Engineer: The target is a VRR-NUC domain protein from Negativicutes, with this sequence: MALERNIERKLVSGVKAMGGIAYKWVSPGNTGVPDRIVIFPDGKIEFVELKTETNKPTPLQTAQMKRLQHMNCVVYVLRGETAVNEYLDVHSIRLGVEWKP

The starting design is an 88-residue minibinder: SMVKELAEELLSLMLALSILTMPAVDVMKKATKIQKKLNAQYAKSKREGGKIAAKRSKILQKLEKSFMKKTRKQMTVEAIEAGLIPNN

Analyst: All structures and outcomes here are computed rather than measured, with each design judged at its predicted interface.

Engineer: The first variant is I59K, in the binder's third helix, where Ile59 rests against target Ile93. True or false: with I59K, the binder is predicted to bind less well than the starting design.

Analyst: False; it is predicted to bind better. Lys59 keeps the Ile93 contact and adds a salt bridge to target Asp89. Lysine probably suits this spot because its hydrocarbon stem can lie against isoleucine while its charged tip reaches the acid a helical turn away. I59K is carried forward.

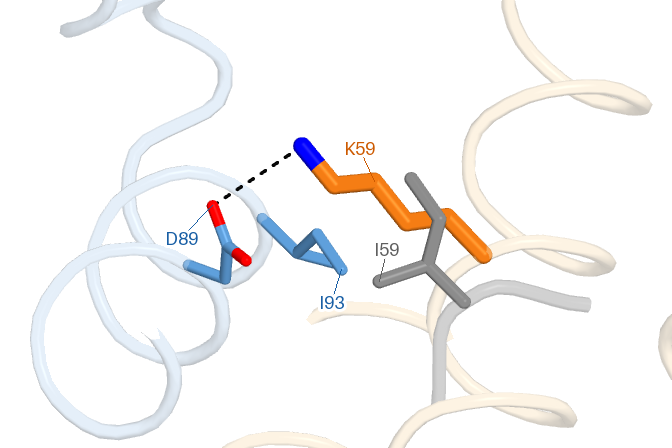
The binder's I59K substitution, with the old side chain in gray, the new one in orange, and target Asp89 and Ile93 in blue. These views use one predicted model apiece and draw its polar contacts as dashes; the description keeps to bonds found in a majority of the models.

Engineer: Ile19, in the binder's first helix, touches target Gln69. Briefly: I19K and predicted binding?

Analyst: Impairs it. Lys19 still touches Gln69, so the contacts don't explain the drop. A charge may be harder to accommodate here than a nonpolar side chain. Ile19 stays.

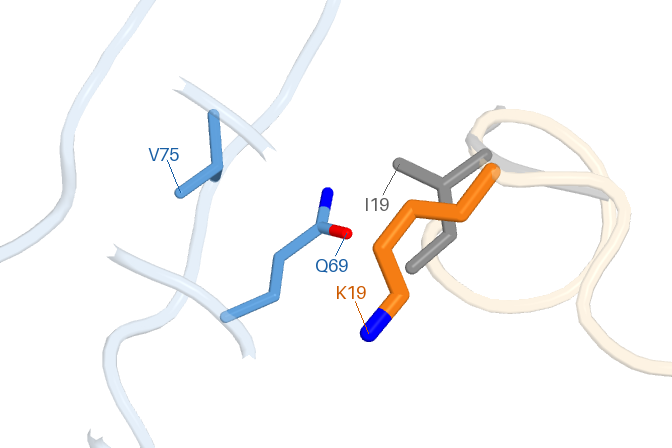
I19K beside target Gln69 and Val75.

Engineer: Leu11, in the binder's first helix, lies against target Val90 and His91, and its backbone hydrogen-bonds to target Tyr76. Determine whether predicted binding rises after L11N.

Analyst: No, it falls. Asn11 keeps the backbone bond and the Val90 contact, and its side chain hydrogen-bonds to target Glu46 and Tyr76. However, the His91 contact goes, and binder Leu10 leaves Val90. The added bonds probably don't repay the cost of stripping water from an amide and giving up leucine's nonpolar surface. Leu11 stays.

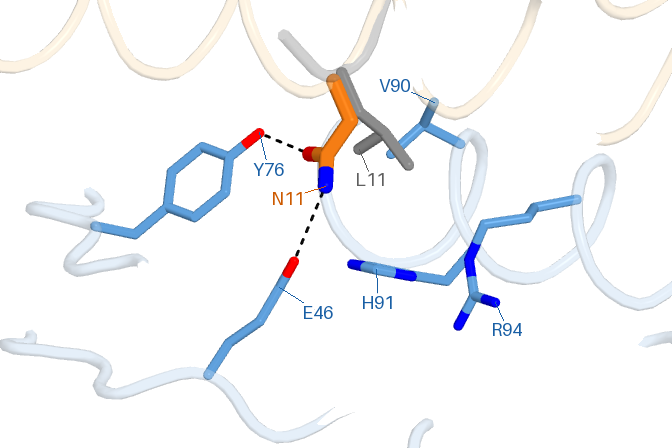
L11N among target Glu46, Tyr76, Val90, His91 and Arg94.

Engineer: Next door, binder Leu10 contacts target Val90. Consider L10R. Is it expected to raise, lower or preserve binding?

Analyst: It lowers predicted binding sharply, and the variant has no reliable placement on the target, so its contacts can't be described. A long, charged side chain plausibly makes a poor partner for valine. Leu10 is retained.

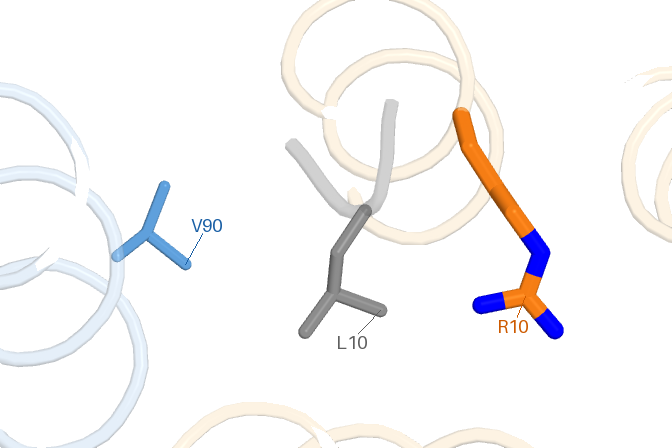
L10R next to target Val90.

Engineer: Glu8, also in the binder's first helix, sits against target Arg94. Indicate whether E8Y raises, lowers or preserves modelled binding.

Analyst: It lowers modelled binding by a wide margin, leaving no trustworthy bound arrangement. Glutamate may offer a favorable charge near Arg94 even without a salt bridge, or the tyrosine ring may simply not fit. Glu8 stays.

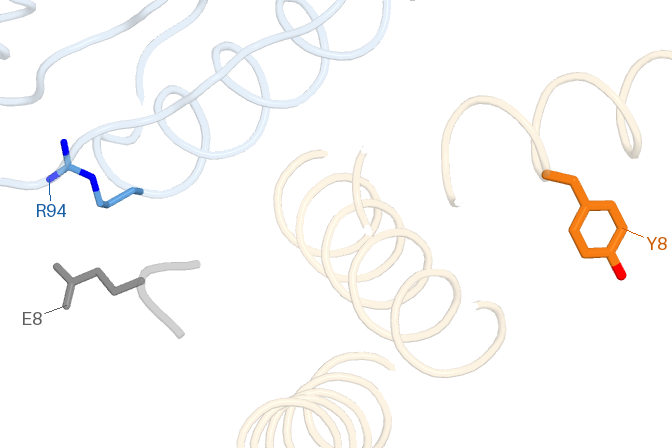
E8Y shown with target Arg94.

Engineer: Arg56, in the binder's third helix, touches Gly96 in a target loop and hydrogen-bonds to its backbone. Does R56L strengthen the binder's predicted hold?

Analyst: No, predicted binding gets weaker. Leu56 loses Gly96 and settles against target Ile93, which binder Ala7 now touches too. Leucine's side chain cannot donate a hydrogen bond, and the extra nonpolar contact apparently doesn't compensate. Arg56 stays.

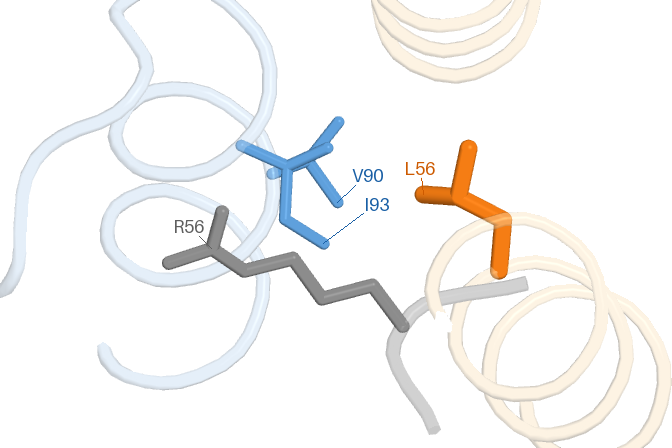
R56L with target Val90 and Ile93.

Engineer: Met14, in the binder's first helix, lies across target Glu86 and Val90. True or false: with M14W, predicted binding falls below that of the best design so far.

Analyst: True, it is predicted to bind far less well, and how it would sit on the target is uncertain. Flexible methionine can adapt to the side of the target helix, whereas tryptophan's rigid double ring probably crowds it. Met14 is kept.

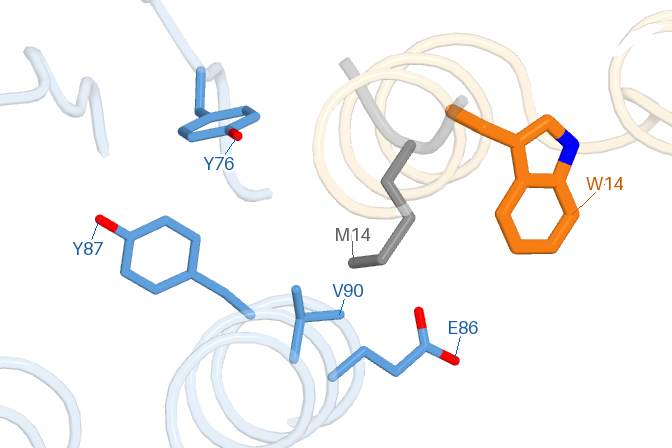
M14W among target Tyr76, Glu86, Tyr87 and Val90.

Engineer: Thr21 sits in a binder loop and has no consistent contact with the target. Briefly: what does T21S do to computed binding?

Analyst: Improves it. Ser21 has no lasting target contact either, so the contacts offer no explanation. Removing a methyl group might let the loop settle differently, but that is speculation. T21S joins I59K in the best design so far.

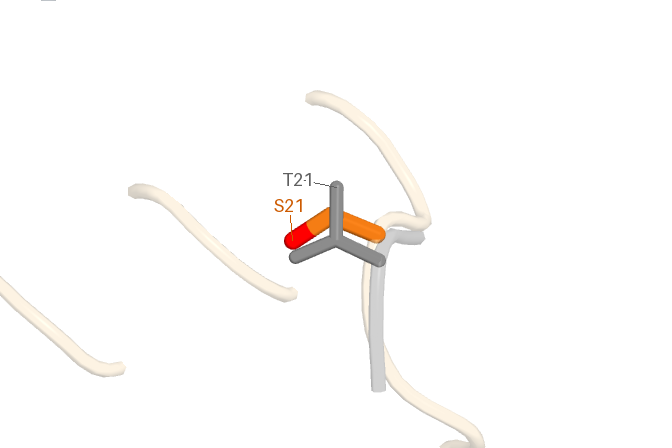
T21S in the binder, with no target residue near enough to be drawn.

Engineer: Ser66, in the binder's third helix, hydrogen-bonds to target Glu86. Determine whether predicted binding rises after S66N.

Analyst: No, it stays about flat. Asn66 only grazes Glu86 and the hydrogen bond is gone, which suggests that this bond contributes little. With no gain, the design keeps Ser66.

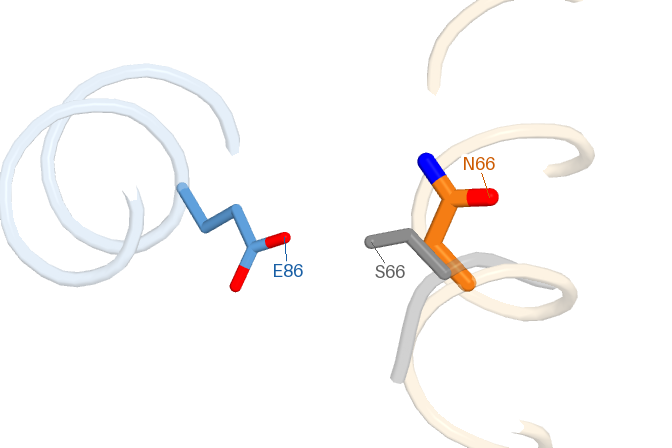
S66N beside target Glu86.

Engineer: Lys4, near the start of the binder's first helix, leans on target Arg94. Consider K4D. Does it raise, lower or preserve predicted binding?

Analyst: Lowers it greatly. Asp4 only brushes target Ile93 and Arg94. Binder Glu8 gains a salt bridge to target Lys44, but binder Leu10 loses target Val90. An acid near arginine might look attractive, yet aspartate is probably too short to supply the contact that lysine's long stem makes. Lys4 stays.

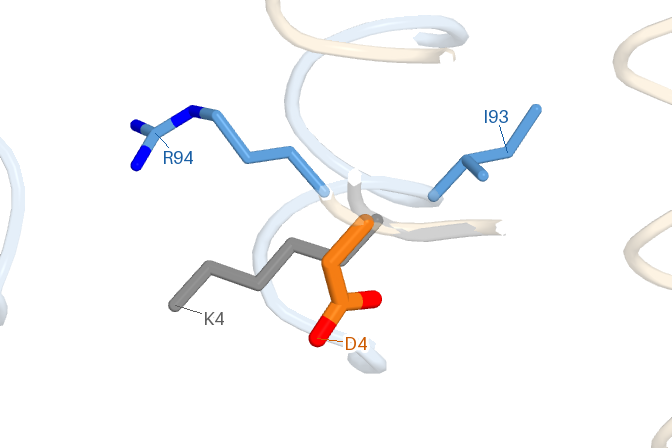
K4D with target Ile93 and Arg94.

Engineer: Lys70, in the binder's third helix, forms a salt bridge with target Glu86. Indicate whether K70Y raises, lowers or preserves computed binding.

Analyst: Lowers it. Tyr70 makes only a glancing contact with target Arg79. A neutral ring cannot replace the charge pairing with Glu86, which is the likely cost. Lys70 is retained.

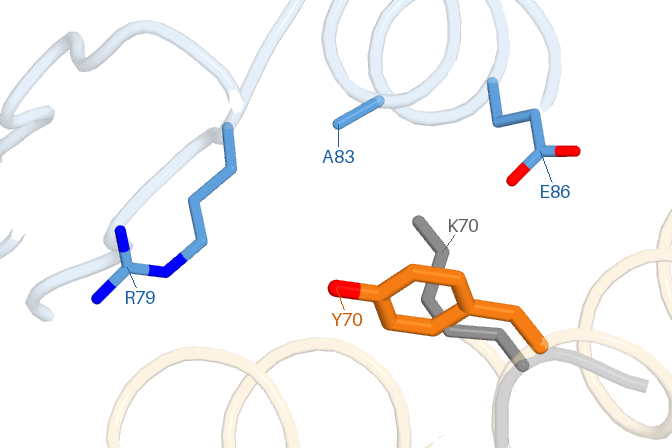
K70Y with target Arg79, Ala83 and Glu86.

Engineer: Back at binder position 59, lysine touches target Ile93 and pairs with target Asp89. Does K59Q strengthen the modelled hold on the target?

Analyst: No, modelled binding gets much weaker. Gln59 still meets Ile93 but loses both the contact and the salt bridge with Asp89. Being long and polar seems insufficient here without a positive charge. Lys59 stays.

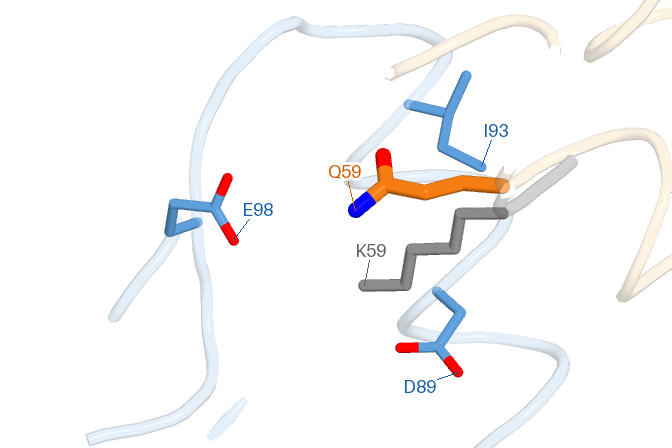
K59Q with target Asp89, Ile93 and Glu98.

Engineer: K59I swaps that same lysine, with its contacts to target Asp89 and Ile93, for the starting residue. True or false: this variant is predicted to bind less well than the best design so far.

Analyst: True, predicted binding is weaker. Ile59 touches only Ile93. Both uncharged replacements lose Asp89, which supports the salt bridge as lysine's advantage. Isoleucine may suffer less than glutamine because it is a better nonpolar partner for Ile93. Lys59 remains.

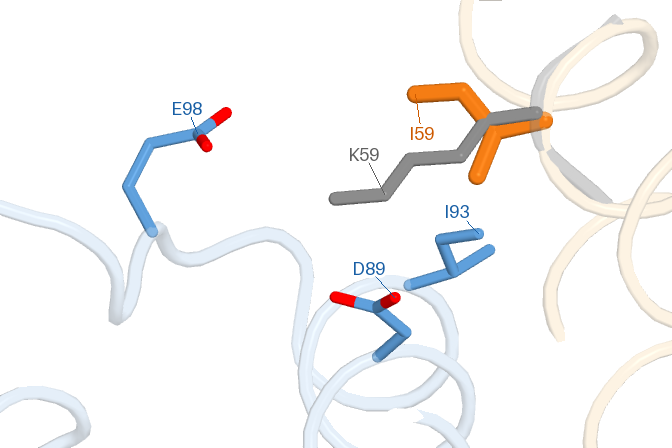
K59I with target Asp89, Ile93 and Glu98.

Engineer: Ser18, in the binder's first helix, sits against Val77 in a target strand and hydrogen-bonds to its backbone. Briefly: S18F and predicted binding?

Analyst: Impairs it severely, and no dependable model of the complex emerges. Phenylalanine removes the bonding hydroxyl and adds a large ring, probably where the helix runs too close to the strand to admit one. Ser18 stays.

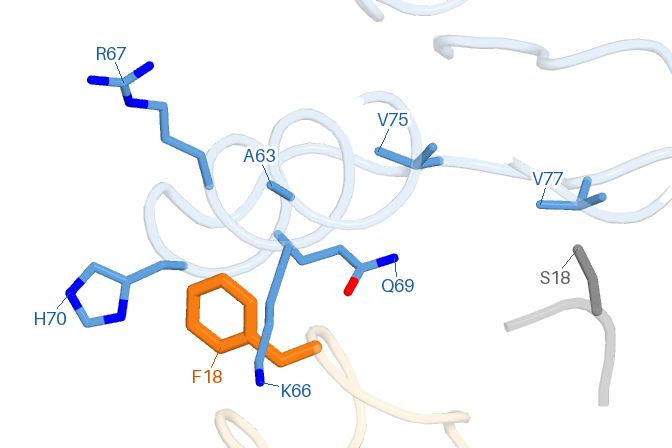
S18F with nearby target residues, including Gln69, Val75 and Val77.

Engineer: One turn earlier, binder Leu15 lies over target Val74, Val75 and Tyr76 on that strand. Determine whether predicted binding rises after L15S.

Analyst: Yes, it rises a great deal. Ser15 gives up Val74, keeps Tyr76 and hydrogen-bonds to the backbone of Val75. Binder Leu11 now also rests against Tyr76, and binder Ile19 reaches Val75 and Tyr76. The likely explanation is that the small side chain satisfies a backbone group on the strand while letting its neighbors fit more closely. L15S is carried forward with I59K and T21S.

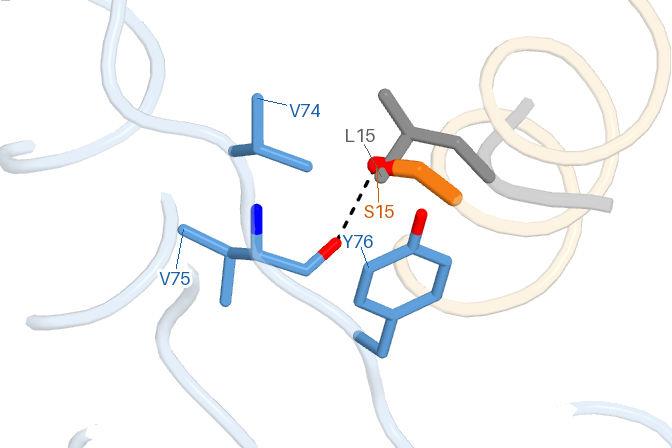
L15S beside target Val74, Val75 and Tyr76.

Engineer: In this updated design, binder Arg56 still touches target Gly96 and bonds to its backbone. Consider R56L here. Does it raise, lower or preserve predicted binding?

Analyst: Lowers it, this time steeply. Leu56 again trades Gly96 for target Ile93, which binder Ala7 also picks up. Binder Met14 loses target Val90, and binder Ile19 shifts from target Val75 and Tyr76 to Val77, while binder Ser21 gains a hydrogen bond to target Gln69. These distant changes suggest that the link to Gly96 helps position the whole binder. Arg56 stays.

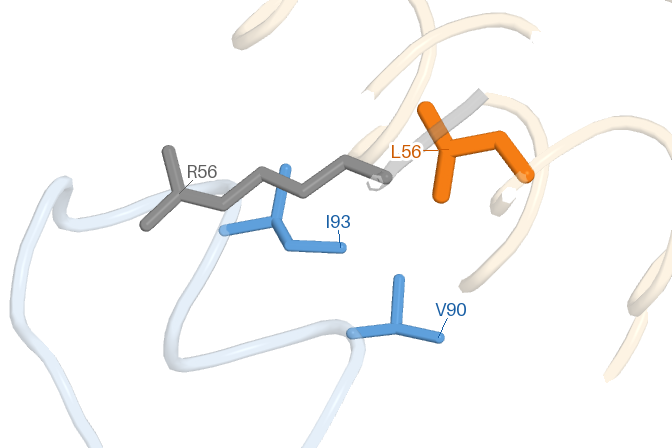
R56L in the updated design, with target Val90 and Ile93.

Engineer: Its neighbor in the binder's third helix, Ser57, makes no persistent target contact. Indicate whether S57T raises, lowers or preserves modelled binding.

Analyst: Roughly preserves it. Thr57 doesn't engage the target consistently either, so the added methyl group probably has little to act on. Ser57 is kept.

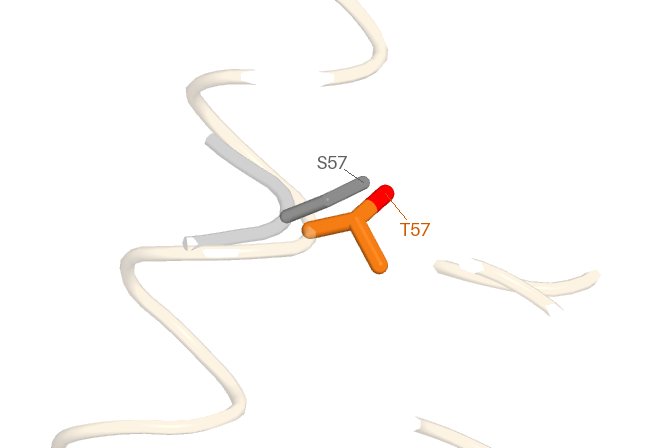
S57T in the binder, with no target residue close enough to show.

Engineer: Ala7, in the binder's first helix, touches target Arg94. Does A7L strengthen the binder's predicted grip?

Analyst: No, predicted binding gets much weaker. Leu7 reaches target Val90 and Ile93 as well as Arg94, and binder Ser21 gains a hydrogen bond to target Gln69, but binder Glu8 loses Arg94. The contacts alone don't explain so large a drop. The bigger side chain may act as a wedge, touching more while worsening the overall fit. Ala7 stays.

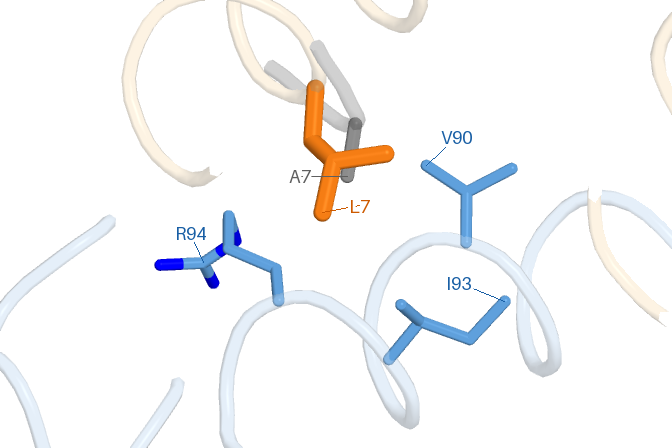
A7L with target Val90, Ile93 and Arg94.

Engineer: Which design comes out best overall?

Analyst: The one combining I59K, T21S and L15S. It is predicted to bind far better than the starting design, and its interface is modelled with confidence. Its sequence is: SMVKELAEELLSLMSALSILSMPAVDVMKKATKIQKKLNAQYAKSKREGGKIAAKRSKKLQKLEKSFMKKTRKQMTVEAIEAGLIPNN

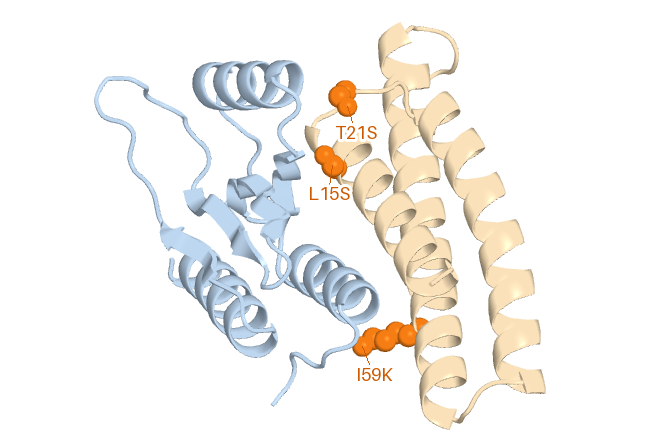
The whole final complex, with the target in pale blue, the binder in pale orange, and the side chains that differ from the start as orange spheres.

Engineer: So what does this target want from a binder?

Analyst: The predictions favor a binder that covers the target's Val75 to Val77 strand and its helix from Glu86 to Arg94. Along the strand, they favor small hydrogen-bonding side chains: binder Ser15 and Ser18 bond to the target backbone, flanked by nonpolar Leu11 and Ile19. Against the target helix, binder Leu10, Leu11, Met14 and Leu63 gather around target Val90, and binder Leu60 meets target Ile93, although no variant tests positions 60 or 63. Around target Arg94, the favored binder residues are a long Lys4, a small Ala7 and an acidic Glu8.

On the binder's third helix, the predictions favor long, positively charged side chains: Lys59 for target Asp89, Lys70 for target Glu86, and Arg56 for the backbone of target Gly96. Binder positions 57 and 66 tolerate the mild substitutions tried, and serine is preferred to threonine at 21 for reasons the contacts don't reveal.

The predictions argue against extra bulk at binder positions 7, 8, 14 and 18, leucine at 15, a short acid at 4, charged or polar replacements at 10, 11 and 19, and removing the positive side chains at 56, 59 and 70. Added contacts alone are a poor guide, since several variants gain new ones and are still predicted to bind less well.